Client: I have a nanobody design against a TusA family sulfurtransferase from Sphingomonadales.

Target: MNGGESLVDARGLLCPWPVLRLCRAAREMASAGAIRILADDPAAGREIAQLCVERGWKFAPDQAETDAFIVVIG

Starting nanobody: QVQLQESGGGLVQAGGSLRLSCTTSGLIGPNTILSWFRQAPGEEREFVGAIDWRYGRTDYADSVKGRFTISRDNAKNTFYLQMNSLKTEDTAVYYCAAQRYNPPTGSLEPDYWGQGTQVTVSS

A model of the two together, with the target as the first chain:
């Protein structure tokens, strides 16, 4: 299966850890792709969205999961 | 400039324990993240764990969680990696590193690195 979607599970972690885990996953991608990140710190969605604006990455909440976000790189 | 120096590496038997130290100097601020990475021969450098300077909160790679613990002593400008239940696959050069966390911007990688200390776990 060739989804190209990586999973980052940062549930139970307070900031800054969700954003930093996302950044490490992004660095490890060799090319364009999507990252699904799970984070339940109330501030995590805002910080992830802000990072995506700064980096030019696409950002969307997962419609089916309140603590899940999709980040598309490249 | 921030300077980082590791110490405490060596040879240890599998199942054993070892504690690494990283002494920091220079401009350490409250938004500083201190991290441990490791690199085995022929491999890319991999994240081990991190601690934030302000609150002492930690994060760990899944491969070491439950076996490794990071702590800090702000009065001594030092943070530590306590490694328990060591396995031969933990053999690597261990690096301490520092970065600043300033959302929404920030580095994807640490800004400052130590020179590394060898840890060898024998079977």
């Amino acid at each position: 299966m060739n989804g190209g979607e990586s999973l980052v599970d940062a549930r139970g972690l307070l900031c800054p850890w969700p954003v930093l885990r996302l950044c490490r996953a992004a660095r490890e991608m060799a090319s364009a792709g999507a990252i699904r990140i799970l984070a339940d710190d109330p501030a995590a969605g805002r910080e992830i969205a802000q990072l995506c604006v700064e980096r030019g990455w696409k950002f969307a909440p997962d419609q089916a999961e309140t603590d899940a976000f999709i980040v598309v790189i490249g | 400039q921030v300077q980082l120096q590791e110490s405490g590496g060596g040879l240890v038997q599998a199942g054993g324990s070892l504690r690494l130290s990283c002494t920091t100097s220079g401009l350490i601020g409250p938004n500083t993240i201190l991290s441990w990475f490791r690199q085995a021969p022929g491999e890319e450098r991999e994240f081990v764990g991190a601690i934030d300077w302000r609150y002492g909160r930690t994060d760990y790679a899944d491969s070491v969680k439950g076996r490794f613990t990071i702590s800090r002593d702000n009065a001594k400008n030092t943070f530590y990696l306590q490694m328990n239940s060591l396995k031969t696959e933990d053999t690597a050069v261990y690096y301490c590193a520092a970065q600043r966390y300033n959302p929404p911007t920030g580095s994807l990688e640490p800004d400052y690195w130590g020179q590394g200390t060898q840890v060898t776990v024998s079977s």

How does it sit?

Consultant: Numbering runs sequentially along each chain, not by an antibody scheme. The structures and binding changes are all computed, with no measurement to confirm them.

The site is mostly helical. The binder's I33 in CDR1 and A50, D52, R57 and D59 in CDR2 surround target W17. D59 also forms salt bridges with target R21 and R24, and framework F47 rests against R24. In CDR3, Y101 hydrogen-bonds to target E47, while the following residues reach target Q50, E54, R55, C23 and R27.

Client: What does I33->M do in CDR1?

Consultant: It is expected to hurt badly. Isoleucine lies against target W17 and L20, and with methionine no reliable binding arrangement emerges. A compact, branched side chain may fit here better than a long, flexible one.

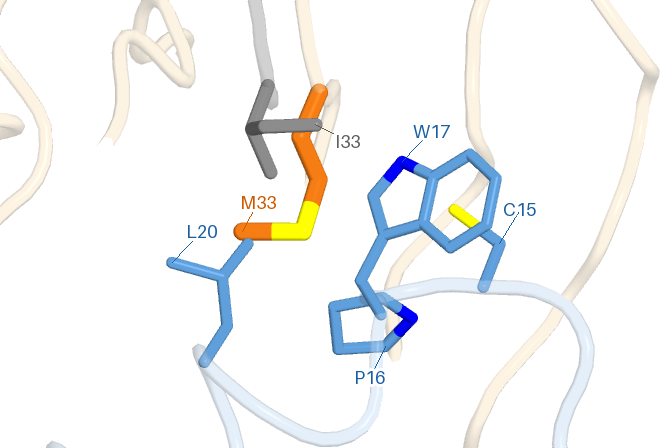
I33->M near target C15, P16, W17 and L20, with the old side chain gray, the new one orange and target residues blue. Each close-up shows one of several predicted models, with close polar atoms joined by dashes; the discussion ignores those that don't recur across predictions.

Client: And S107->N in CDR3?

Consultant: Predicted binding is about the same. Both small polar residues only graze target R55, so the starting design remains the reference for comparison.

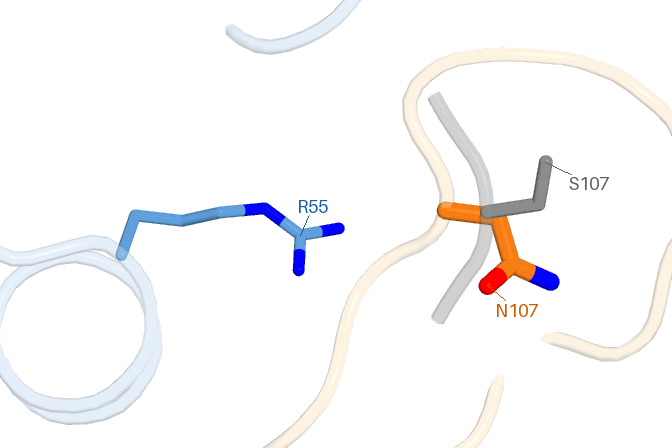
S107->N beside target R55.

Client: How about A50->Y in CDR2?

Consultant: Expect that to hurt a great deal. Alanine sits directly against target W17, and the tyrosine variant cannot be placed with confidence. The added ring probably needs space that the tryptophan occupies.

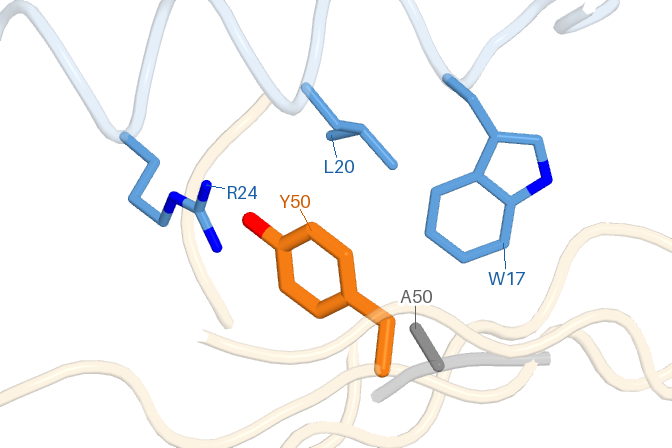
A50->Y with target W17, L20 and R24.

Client: What about T58->V, also in CDR2?

Consultant: No real change is expected. Either residue just brushes target W17, suggesting that the threonine hydroxyl matters little. Binder I33 gains contact with target P16, but the mutation is not kept.

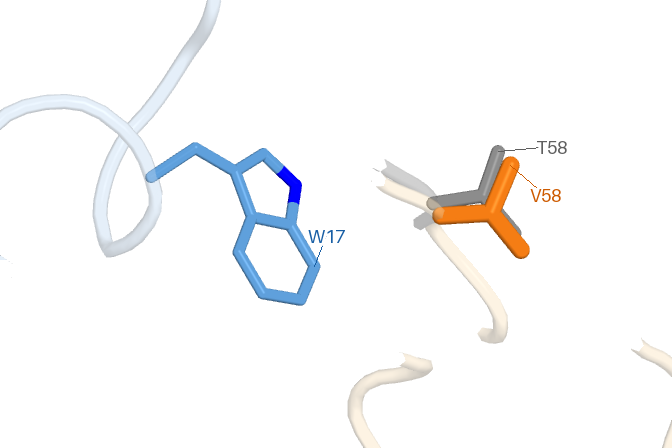
T58->V beside target W17.

Client: What happens with P104->Y/S107->I in CDR3?

Consultant: The pair is expected to hurt severely. P104 leans on target Q50 and S107 skims target R55, but the variant has no dependable pose. Losing proline's rigidity or adding bulk could disturb the loop; neither mutation can be blamed individually.

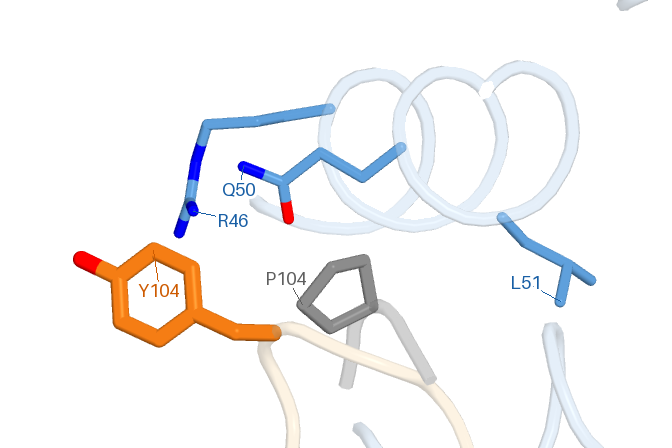
P104->Y with target R46, Q50 and L51.

Client: And I33->L/P104->Y?

Consultant: This too should hurt heavily, by prediction. It alters the residues facing target W17, L20 and Q50, and no convincing complex results. Leucine branches differently from isoleucine and may fit poorly, but the tyrosine could equally be responsible.

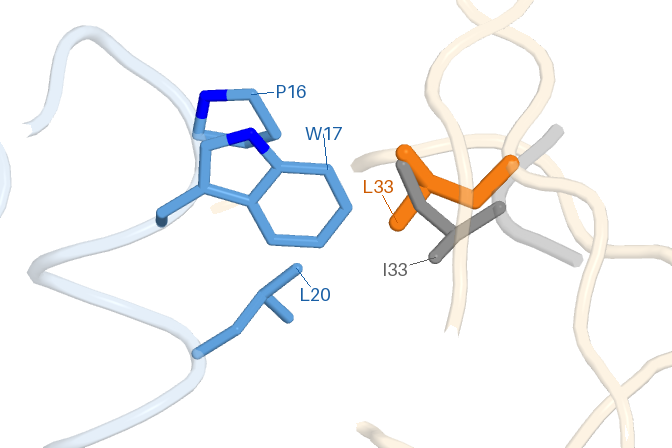
I33->L with target P16, W17 and L20.

Client: What does D59->L do in CDR2?

Consultant: It is expected to hurt sharply, leaving the pose uncertain. Aspartate touches target W17 and pairs with target R21 and R24. Leucine is similar in size but cannot form salt bridges, so the negative charge is probably what matters.

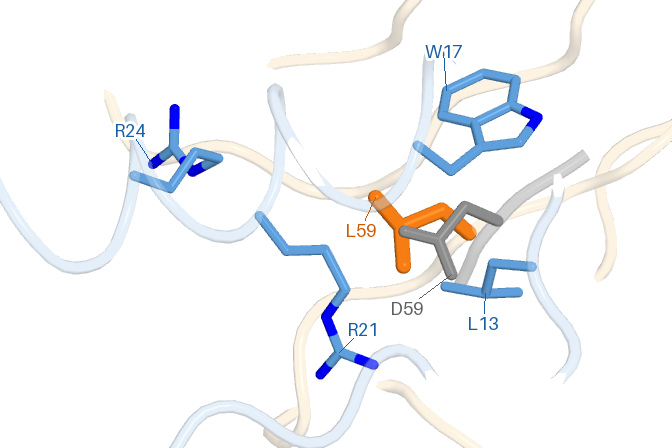
D59->L with target L13, W17, R21 and R24.

Client: And R57->K/D59->M?

Consultant: Together they are expected to hurt greatly. R57 contacts target L14 and W17 and hydrogen-bonds to the C15 backbone; the variant yields no trustworthy pose to compare. Methionine, like leucine, removes the charge at 59, which may be explanation enough, so lysine's effect is unknown.

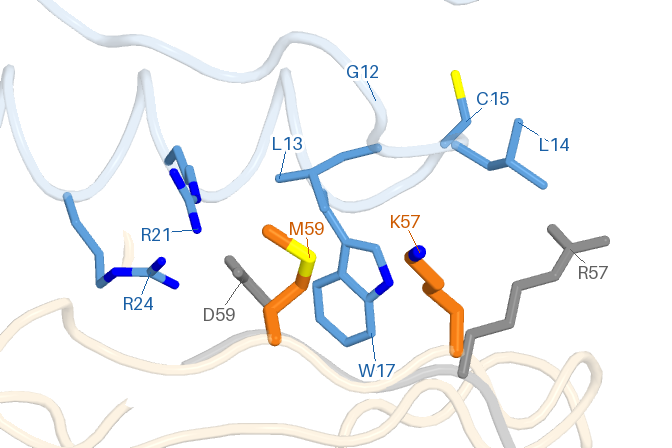
R57->K/D59->M laid onto the earlier design's pose, with target residues including L14, C15, W17, R21 and R24.

Client: What about Y55->R in the binder's CDR2?

Consultant: That is expected to help, and the variant becomes the reference. Neither residue holds a lasting contact with the target. Nearby, binder D52 now meets target P16, and the T58 backbone hydrogen-bonds to target W17. The benefit may come indirectly from how CDR2 settles, though the contacts do not show why.

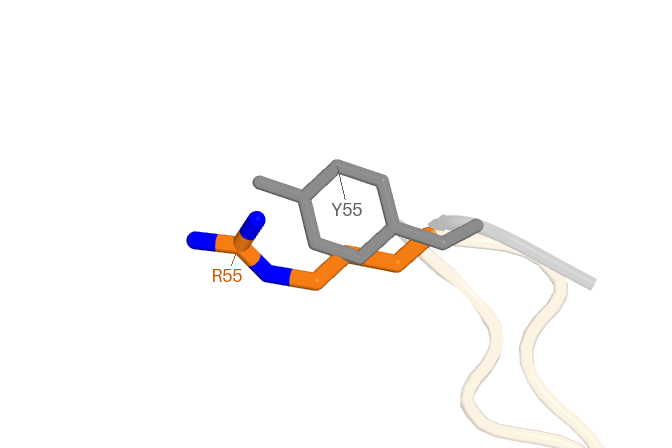
Y55->R, with no target residue close enough to draw.

Client: From there, R57->Q/L108->Y?

Consultant: The combination is expected to hurt. Glutamine keeps target L14 but loses W17 and the bond to the C15 backbone. In CDR3, tyrosine trades leucine's contact with target R55 for V19 and L51, retaining C23. The new D52 and T58 contacts vanish, as does P104's with target Q50. Either mutation could be at fault, and neither is kept.

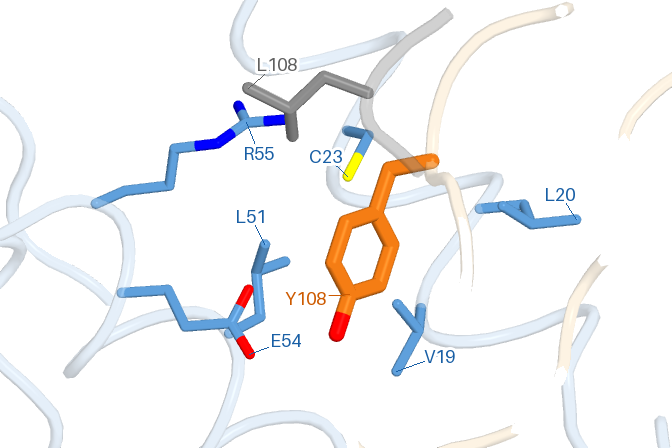
L108->Y with target V19, L20, C23, L51, E54 and R55, the old binder laid onto the new pose.

Client: How does T105->N/L108->F fare?

Consultant: This pair is expected to help, and both join Y55->R in the reference. Threonine only skims target E54, and asparagine has no persistent partner. Where leucine meets target C23 and R55, phenylalanine spreads across V19, L20, C23, L51 and E54. Binder E109 gains a salt bridge with target R55, while G106 loses its backbone bond to that residue. A ring covering this largely hydrophobic patch is a plausible cause, but its effect is not separated from the asparagine's.

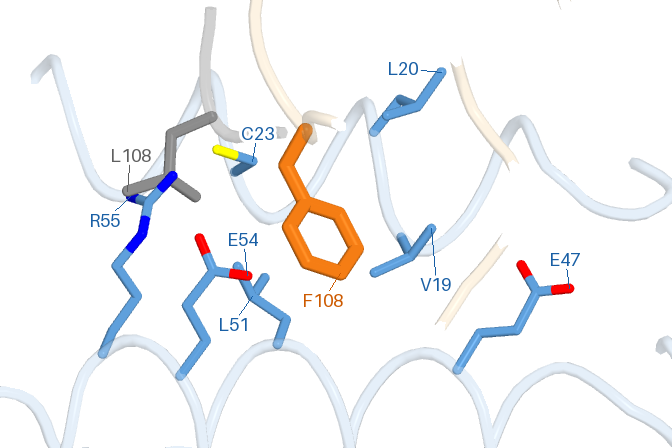
L108->F with target residues including V19, L20, C23, L51 and E54, the old binder laid onto the new pose.

Client: And G106->L in the same loop?

Consultant: Expect it to help; it is carried into the reference. Glycine has no stable contact at this point, whereas leucine rests against target E47, presumably along the nonpolar stem of the glutamate. Binder Y101 also gains target C15. These additions seem to outweigh F108 losing target L20 and C23.

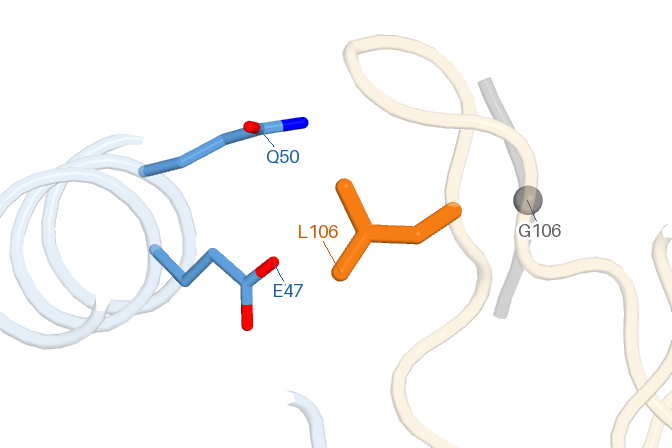
G106->L with target E47 and Q50.

Client: What does Y101->F do in CDR3?

Consultant: It is expected to hurt considerably. Phenylalanine keeps target C15 and P16 and adds V19 and L20, but without the hydroxyl it loses the hydrogen bond and contact with target E47. Binder P104 also loses its backbone bond to target Q50. The tyrosine's bond apparently anchors the loop in a way that extra hydrophobic contact cannot replace.

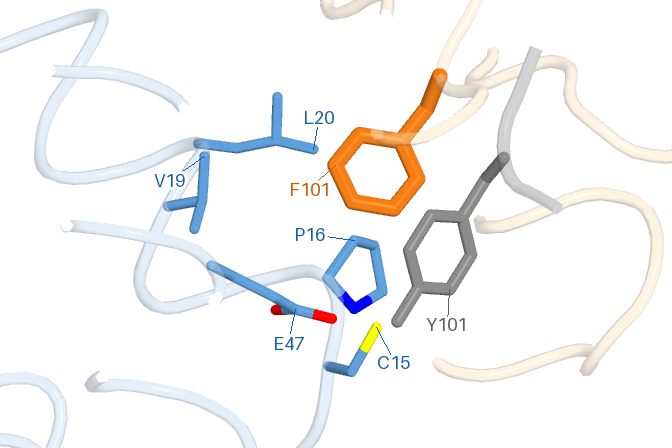
Y101->F with target C15, P16, V19, L20 and E47.

Client: How about P104->G?

Consultant: The prediction is that it hurts. The backbone hydrogen bond to target Q50 gives way to glancing contact with Q50 and E54. The pose shifts, and binder F108 slips off target V19 and Q50. Proline probably holds a loop shape that flexible glycine does not.

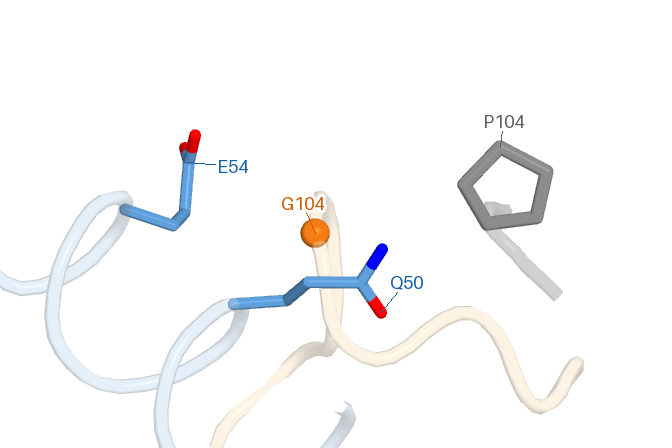
P104->G with target Q50 and E54, the old binder laid onto the new pose.

Client: And R57->Y?

Consultant: Binding is expected to stay roughly level, so the reference stands. Tyrosine keeps the contact with target L14 but drops the bond to the C15 backbone, and binder T58 loses its bond to target W17. The binder's R55 takes over the C15 bond, which may compensate.

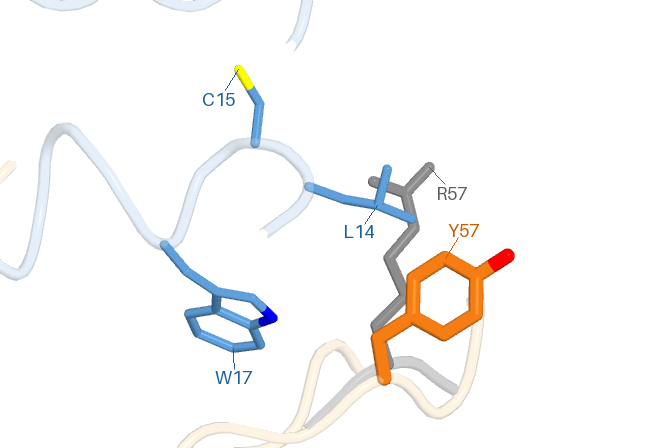
R57->Y with target L14, C15 and W17.

Client: What about D52->G in CDR2?

Consultant: That mutation is expected to hurt. Aspartate sits against target W17, which glycine hardly reaches, and binder Y101 loses target C15. Removing the side chain probably leaves the tryptophan less enclosed, and may loosen the loop.

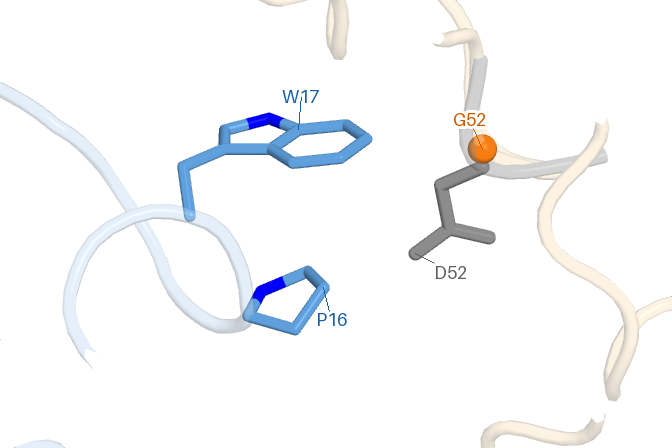
D52->G with target P16 and W17.

Client: And A50->F?

Consultant: It is expected to hurt drastically. Alanine's contact with target W17 gives way to an unresolved pose. Phenylalanine behaves like tyrosine here, pointing to ring size rather than the hydroxyl as the problem.

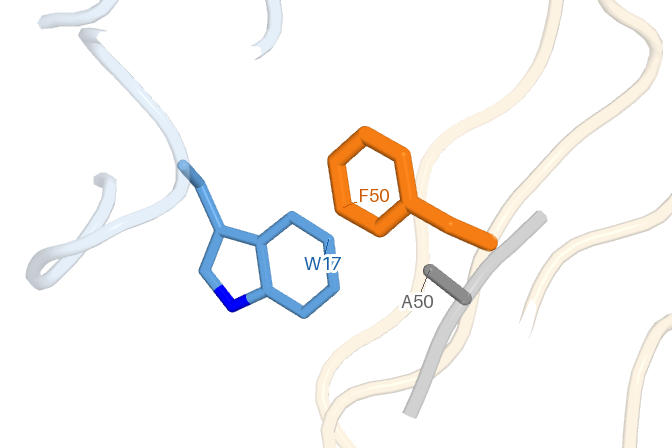
A50->F beside target W17.

Client: Which design comes out best overall?

Consultant: The one carrying Y55->R/T105->N/G106->L/L108->F. It is predicted to bind far better than the start, with a confidently modelled interface.

Its sequence: QVQLQESGGGLVQAGGSLRLSCTTSGLIGPNTILSWFRQAPGEEREFVGAIDWRRGRTDYADSVKGRFTISRDNAKNTFYLQMNSLKTEDTAVYYCAAQRYNPPNLSFEPDYWGQGTQVTVSS

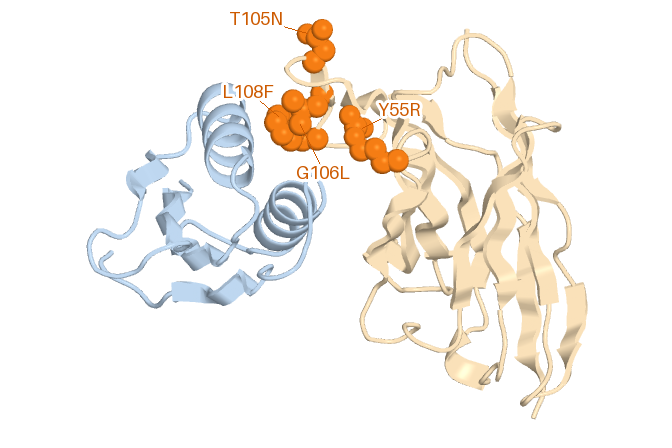
The whole final complex, with the target pale blue, the binder pale orange and side chains that differ from the start as orange spheres.

Client: So what does this target want from a binder?

Consultant: The predictions favor a close fit around target W17: branched isoleucine at binder position 33, small alanine at 50 and aspartate at 52. They favor a negative charge at 59, facing target R21 and R24. Arginine is preferred to tyrosine at binder position 55, and either serves at 57 in that background.

In CDR3, they favor tyrosine at 101 to hydrogen-bond with target E47, proline at 104 and leucine at 106. Phenylalanine at 108 covers target V19 and L51, though its support comes only together with N105. Binder E109 pairs with target R27 and R55, but no variant tests it.

They argue against aromatic rings at 50, methionine at 33, hydrophobic replacements for D59, glycine at 52 or 104, and removing the hydroxyl from Y101.